# Design review: a nanobody against a Chloroflexota PadR domain protein

Target, a transcription regulator PadR N-terminal domain-containing protein from Chloroflexota: MRRRPGALLSIEASLLQAGLQLRLQGTPEFHGFMIAKEIKHQKEAKRYVTQGTLYRALNRMENAGLLTSRWEDPEISEREGRPRRRLYQVTASGEQALAKAKQTTPDRPQGLETRKAEN

Starting nanobody (VHH): EVQLVESGGGLVQPGGSLRLSCAASGSISGVFSKAWYRQAPGKGRELVAGILASGITAYADSVKGRFTISRDNAKNTLYLQMNSLRPEDTAVYYCAFMRPSKGTYSEPDYWGQGTLVTVSS

Predicted structure:
């Protein structure tokens, strides 16, 4: 997969937009299922993002400083009877990166742009 | 101290339009993310639309395509253009300003008193 210099990949932009939407709704930290669901809502399109692709993007974005993460408190997962979740949030750098990308492609229609088709 | 005053609410028929304004005054310093919330009778307060300090906007699914948030930083005013109004949009609408938190996001720091929007046949 190739990236233009200074540009966000489609999946990265979708993740940042979804994460910032959740923040505005009062949920600044998210795990993979939450963000995948939010992306699907915003795109109103068929799901093309695999779980592996999603978590690879989350990892790459954290390494690039666009996201930060922590493990959920173990008391929460024990109380709910499930494994601990990795909680992510958008950093100031991630917000700035998305804002810059929107300035170069204003009015882009929301659609099936979570990633380029794998044909 | 920041004071927020909403205006522009009222009674409108389904399919109609209203434009809400939120005037901010007082000790306005720093950078704010801004949002419109609403609270229908017997329900909790919910986000309608937000605009981050960066200019990125986000909308609740129920209003996407019908409502537009905008701002005029020179006048310290936040707007909500509401088109194609429906009875379920009936609520008290609140504007809210929030400062960014280092490393985390915070709840809104300032709230207006609210303006009532009634959409009725």
């Amino acid at each position: 997969m190739r990236r233009r210099p200074g540009a966000l990949l489609s999946i990265e932009a979708s993740l940042l937009q979804a994460g910032l939407q959740l923040r505005l709704q009062g949920t600044p930290e998210f795990h993979g299922f939450m963000i995948a669901k939010e992306i699907k809502h915003q795109k109103e399109a068929k799901r093309y993002v695999t779980q592996g692709t999603l978590y690879r993007a989350l990892n790459r974005m954290e390494n690039a400083g666009l996201l930060t993460s922590r493990w959920e408190d173990p008391e929460i997962s024990e109380r709910e009877g499930r494994p601990r979740r990795r909680l992510y949030q958008v950093t100031a750098s991630g917000e700035q990166a998305l804002a810059k990308a929107k300035q170069t492609t204003p009015d882009r229609p929301q659609g099936l742009e979570t990633r380029k088709a794998e044909n | 101290e920041v004071q927020l005053v909403e205006s522009g609410g009222g009674l409108v028929q389904p399919g109609g339009s209203l434009r809400l304004s939120c005037a901010a005054s007082g000790s306005i310093s720093g950078v704010f993310s801004k949002a419109w919330y609403r609270q229908a009778p017997g329900k909790g307060r919910e986000l309608v639309a937000g605009i981050l300090a960066s200019g990125i906007t986000a909308y609740a699914d129920s209003v996407k395509g019908r409502f537009t948030i905008s701002r005029d930083n020179a006048k310290n005013t936040l707007y909500l253009q509401m088109n194609s109004l429906r009875p379920e949009d009936t609520a008290v609408y609140y504007c809210a300003f929030m400062r960014p938190s280092k490393g985390t996001y915070s709840e809104p720091d300032y709230w207006g008193q609210g303006t009532l929007v009634t959409v009725s046949s």

The site on the target centred on two helical stretches, one carrying Gln17, Leu20, Gln21, Arg23, Leu24 and Gln25, the other Glu95, Gln96, Leu98, Ala99 and Lys102. It also took in the loop from Gly26 to Glu29, helical His41 and Gln42, and strand residues Arg70 and Gln89. Numbering is sequential along each chain and follows no antibody scheme.

All structures and effects of substitutions were inferred from computational predictions, not measured. Each round was compared with the baseline, the best design up to that point. The first baseline was the starting nanobody, which could not be placed reliably on the target.

## 1. Ile56→Val

Predicted affinity fell with Ile56→Val in the binder's CDR2. Valine keeps the branched, hydrophobic character of isoleucine with one carbon fewer. Neither version had a dependable pose, so no particular contact could account for the loss.

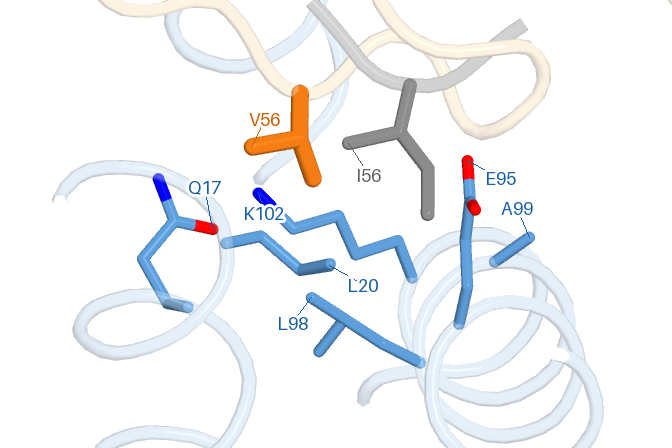
Ile56→Val is shown with the old side chain in gray, the new one in orange, and target residues including Leu20, Glu95, Leu98 and Ala99 in blue. These views use one predicted model apiece and draw its polar contacts as dashes; the description keeps to bonds found in a majority of the models.

## 2. Thr104→Gly

Thr104→Gly, in CDR3, was predicted to impair binding. Glycine removes the side chain and frees the backbone, which can make a loop more costly to order. That remained only a possibility, since the binder's position was uncertain before and after.

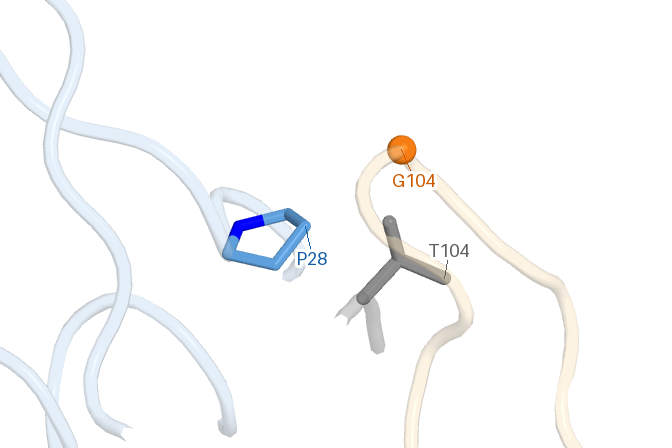
Thr104→Gly is shown with target Pro28, the old binder laid onto the new pose.

## 3. Ser54→Gly

With Ser54→Gly in CDR2, the nanobody was predicted to bind more weakly. The substitution removed a small side chain able to form hydrogen bonds, but neither design docked clearly enough to identify a partner for it.

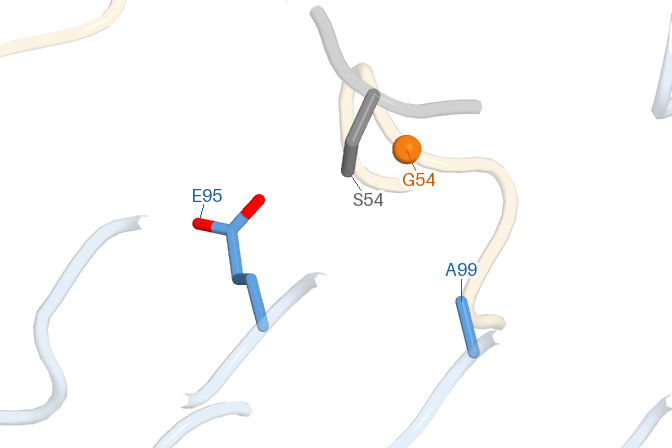
Ser54→Gly appears with target Glu95 and Ala99.

## 4. Ile56→Val and Thr104→Gly

Combining Ile56→Val in CDR2 with Thr104→Gly in CDR3 was predicted to destabilize the complex. Each had been unfavorable alone, and trimming both loops together brought no rescue. The binding mode stayed unresolved.

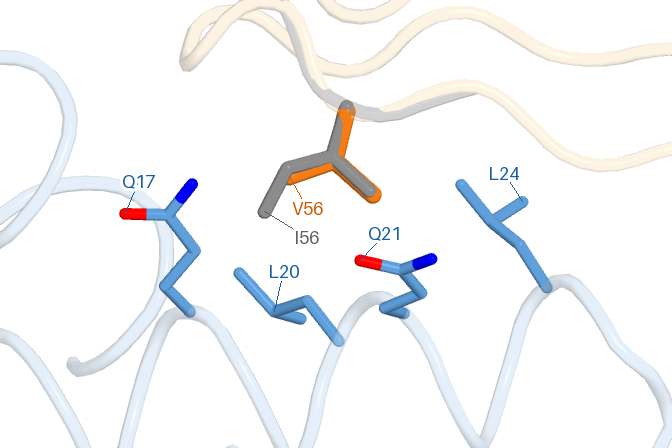
Ile56→Val is shown with target Gln17, Leu20, Gln21 and Leu24, the old binder superimposed on the new pose.

## 5. Gly50→Tyr and Tyr105→Trp

When Gly50→Tyr in CDR2 was paired with Tyr105→Trp in CDR3, predicted affinity fell. Both added aromatic bulk, yet the nanobody still found no well-defined position on the target. The loss could not be assigned to either substitution alone.

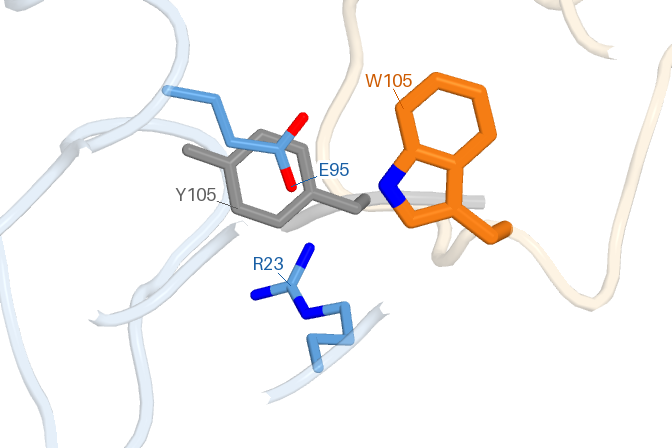
Tyr105→Trp is shown with target Arg23 and Glu95, the old binder laid onto the new pose.

## 6. Tyr105→Asp

Tyr105→Asp was predicted to impair binding. It replaced an aromatic ring in CDR3 with a short, negatively charged side chain. There were no trustworthy contacts to explain the result, and the starting sequence remained the baseline.

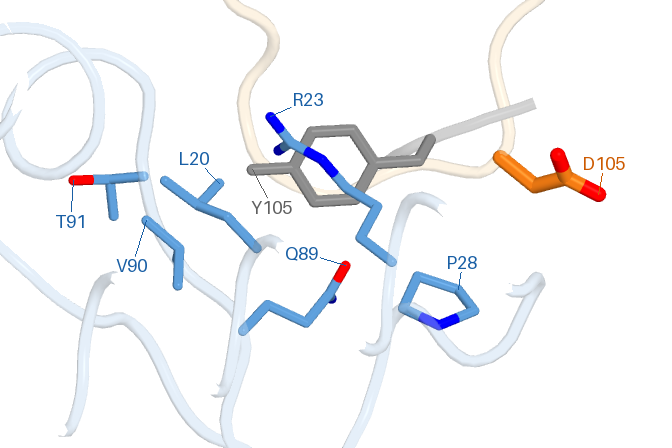
Tyr105→Asp appears with target residues including Leu20, Arg23, Pro28 and Gln89.

## 7. Tyr105→Arg

With Tyr105→Arg, the nanobody was predicted to bind more tightly. A credible pose emerged, in which the new CDR3 arginine just grazed Pro28 in the target's loop. So light a contact did not explain the gain. The contrast with aspartate suggested that positive charge might suit this position, although no salt bridge was seen. Arg105 was carried forward in the baseline.

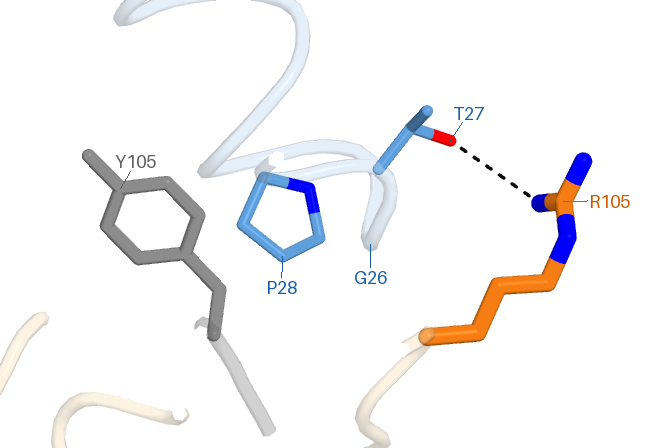
Tyr105→Arg is shown with target Gly26, Thr27 and Pro28, the old binder superimposed on the new pose.

## 8. Phe32→Tyr

Phe32→Tyr in CDR1 made predicted affinity rise sharply. The phenylalanine had made no consistent contact with the target, whereas the tyrosine hydrogen-bonded to target Arg23 and Glu95 and packed against both. In CDR3, binder Ser106 also gained a hydrogen bond to the backbone of target Arg23.

The only chemical addition was a hydroxyl, which can both donate and accept hydrogen bonds. It probably suited this spot because it could link a basic residue on one target helix to an acidic residue on the other. Tyr32 joined Arg105 in the baseline.

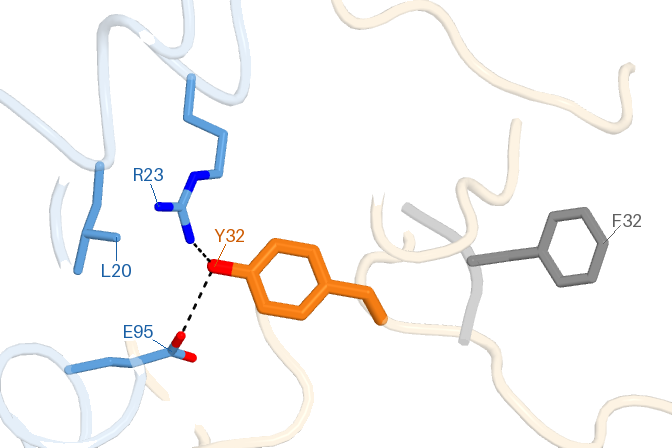
Phe32→Tyr appears with target Leu20, Arg23 and Glu95.

## 9. Ser54→Glu

Ser54→Glu in CDR2 was predicted to destabilize the complex severely. In the baseline, the serine lay against target Glu95 and hydrogen-bonded to it. With glutamate, the binder could no longer be placed reliably. A longer, negatively charged side chain beside the target's carboxylate plausibly exchanged that hydrogen bond for repulsion.

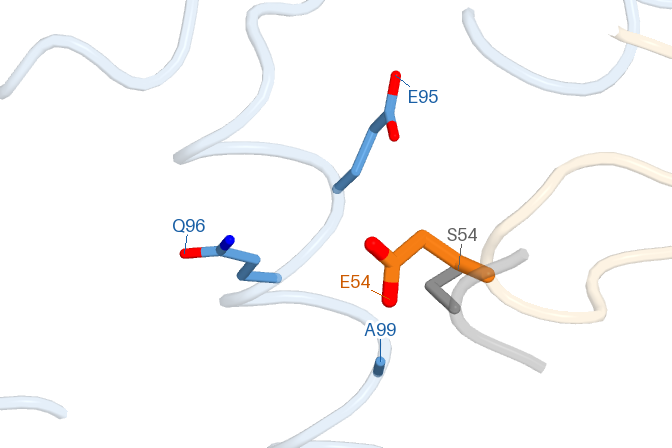
Ser54→Glu is shown with target Glu95, Gln96 and Ala99.

## 10. Gly50→Ser

After Gly50→Ser in CDR2, predicted affinity fell steeply. The glycine had only brushed target Leu24, and the serine variant lost its defined pose. Glycine may have mattered for the room it left, with even a small polar side chain crowding the target's leucine.

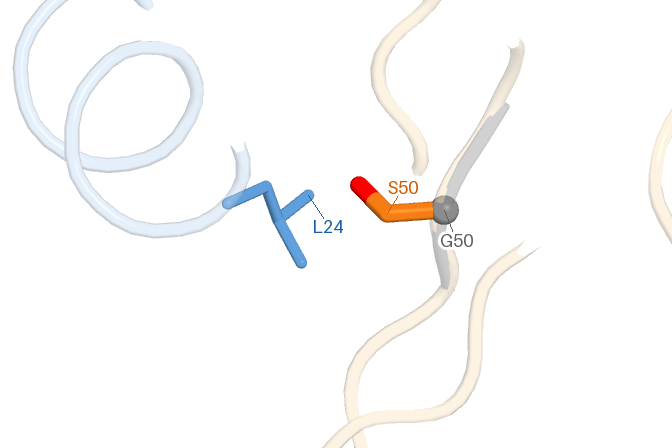
Gly50→Ser is shown with target Leu24, the variant laid onto the earlier design's pose.

## 11. Tyr32→Thr and Ser54→Met

The variant carrying Tyr32→Thr in CDR1 and Ser54→Met in CDR2 was predicted to bind far more weakly. Threonine kept no stable contact where tyrosine had bridged target Arg23 and Glu95. Methionine packed against target Leu20, Glu95, Leu98 and Ala99, but lacked the serine's hydrogen bond.

The pose also shifted. Binder Ala58 came to rest on target Leu24, while binder Tyr37 lost its hydrogen bond to that leucine's backbone. Binder Leu47 and Leu52 lost their packing against target Leu24 and Glu95, respectively. The new hydrophobic contacts apparently could not make up for these losses, though each substitution's share was unknown.

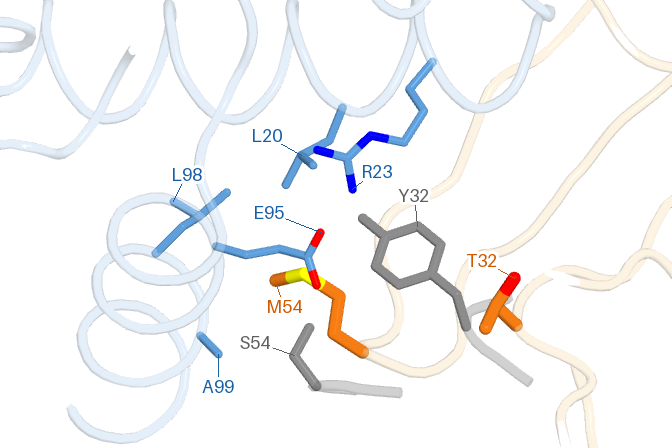
Tyr32→Thr and Ser54→Met appear with target Leu20, Arg23, Glu95, Leu98 and Ala99.

## 12. Ser54→Phe

Ser54→Phe was predicted to impair binding. The ring lay against target Glu95 and Gln96 but could not reproduce the serine's hydrogen bond. Binder Leu52 also lost its packing against target Glu95, and binder Ser106 its bond to the backbone of target Arg23. A small hydrogen-bond donor seemed to suit this polar stretch of helix better than a bulky hydrophobic group.

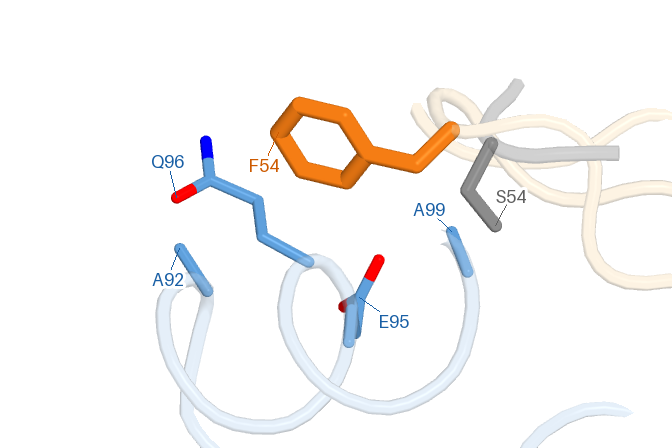
Ser54→Phe is shown with target Ala92, Glu95, Gln96 and Ala99.

## 13. Ser33→Leu

Ser33→Leu in CDR1 caused a large fall in predicted affinity. The serine had made only glancing contact with target Leu24, and the new leucine packed against it. However, the pose moved, and binder Tyr37 in the framework lost its hydrogen bond to the backbone of the same target residue. The extra bulk probably gained local contact at the expense of the overall fit.

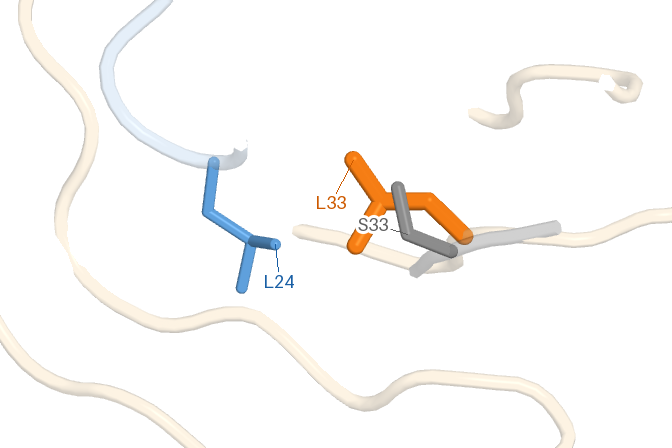
Ser33→Leu appears with target Leu24.

## 14. Leu52→Glu

Leu52→Glu in CDR2 was predicted to destabilize the complex greatly. The leucine had spanned both helices, resting against target Leu20, Leu24 and Glu95, and no reliable pose survived its replacement. Glutamate was likely a poor match on two grounds, bringing a charge against the target's leucines and a carboxylate close to its Glu95.

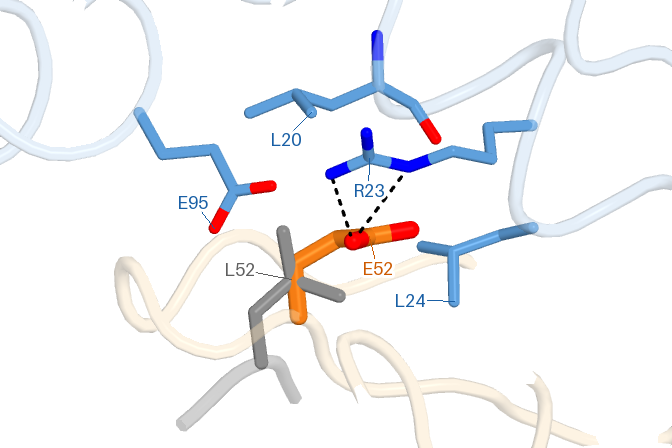
Leu52→Glu is shown with target Leu20, Arg23, Leu24 and Glu95.

## 15. Ile56→Val and Ser101→Tyr

Together, Ile56→Val in CDR2 and Ser101→Tyr in CDR3 were predicted to improve binding. The serine had no lasting contact with the target, but the tyrosine hydrogen-bonded to target Arg23 and Gln89 and packed against Arg23 and Pro28. Valine retained the isoleucine's contacts with target Leu98 and Ala99 while giving up those with Leu20 and Glu95.

The tyrosine's reach, ring and hydroxyl offered a plausible explanation, especially as valine alone had been unfavorable in round 1. That round used a different baseline, however, and Ser101→Tyr was never tested alone, so the gain could be credited only to the pair. Both were carried forward.

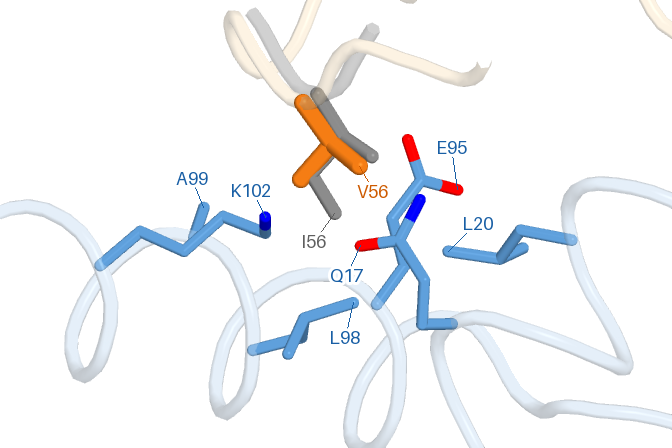
Ile56→Val appears with target residues including Leu20, Glu95, Leu98 and Ala99.

## 16. Arg105→Tyr

With the reversion Arg105→Tyr in CDR3, the nanobody was predicted to bind much more weakly. The arginine had merely skimmed target Gly26 and Pro28, yet the pose became uncertain without it, even with binder Tyr32 and Tyr101 present. This agreed with round 7, and again the contacts did not reveal why arginine mattered.

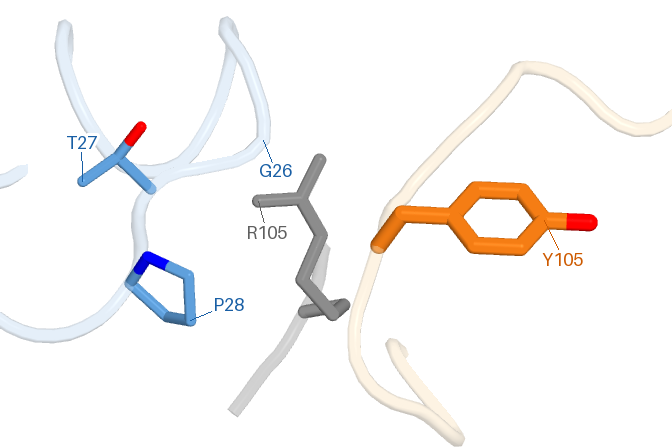
Arg105→Tyr is shown with target Gly26, Thr27 and Pro28.

## 17. Ser54→Tyr and Thr104→Leu

Pairing Ser54→Tyr in CDR2 with Thr104→Leu in CDR3 made predicted affinity fall sharply. The serine had hydrogen-bonded to target Glu95, and the threonine had lightly touched target Gly26, Pro28, Glu29 and Arg70. The variant had no dependable pose. Tyrosine may have held its hydroxyl too far out to stand in for serine, but the effects of the two substitutions could not be separated.

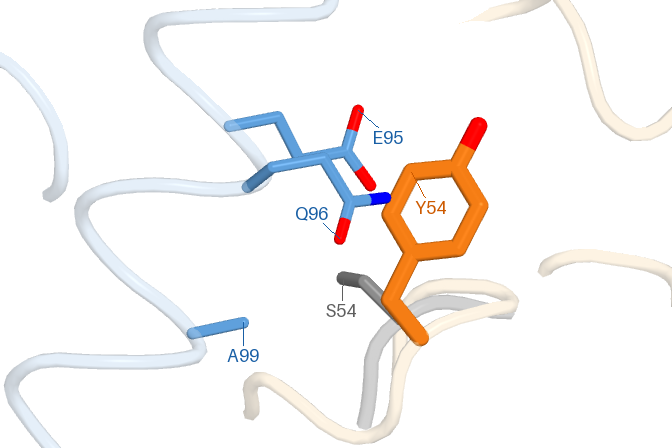
Ser54→Tyr is shown with target Glu95, Gln96 and Ala99, the variant laid onto the earlier design's pose.

## The final design and what the target favors

The best design came from round 15 and carried Phe32→Tyr, Ile56→Val, Ser101→Tyr and Tyr105→Arg. It was predicted to bind far more tightly than the starting nanobody, with moderate confidence in the modelled interface.

Final nanobody: EVQLVESGGGLVQPGGSLRLSCAASGSISGVYSKAWYRQAPGKGRELVAGILASGVTAYADSVKGRFTISRDNAKNTLYLQMNSLRPEDTAVYYCAFMRPYKGTRSEPDYWGQGTLVTVSS

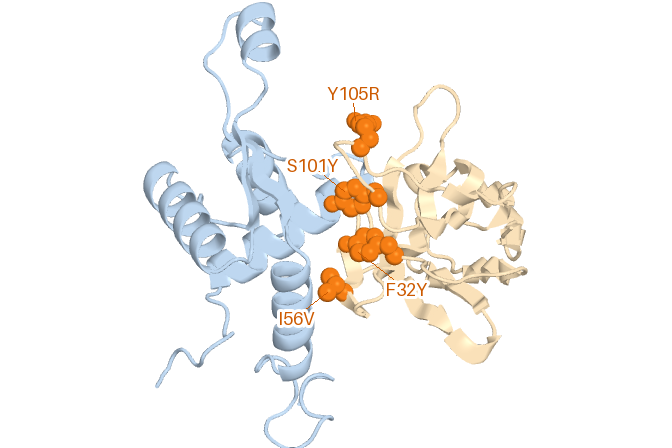
The whole final complex is shown with the target in pale blue, the binder in pale orange, and the side chains that differ from the start as orange spheres.

The predictions favored neutral hydroxyl side chains around target Arg23 and Glu95. Binder Tyr32 bridged the two, and binder Ser54 supplied a compact partner for the glutamate. Binder Tyr101, gained together with Val56, linked target Arg23 and Gln89, while binder Ser106 held the arginine's backbone. Arginine was the preferred residue among those tried at binder position 105, despite its faint contacts.

The target's hydrophobic patch was met by aliphatic side chains: binder Leu52 on target Leu20 and Leu24, binder Leu47 on target Leu24 and Gln25, and binder Val56 on target Leu98 and Ala99. The small binder residues Ser33 and Gly50 appeared to leave room for target Leu24, whose backbone bonded to binder Tyr37.

Other modelled contacts were never varied. The backbones of binder Thr57 and Tyr59 bonded to target Gln17 and Gln21, respectively, and binder Ala58 packed against the latter. In the binder's framework, Asp61 lay against target His41 and Lys64 bonded to the backbone of target Gln42.

On the binder, the predictions argued against glutamate at positions 52 and 54, added bulk at 33, 50 and 54, and glycine at 54 and 104. They favored keeping Tyr32, Ser54 and Arg105, and preserving the hydrogen bonds to the target's two helices over trading them for extra hydrophobic packing.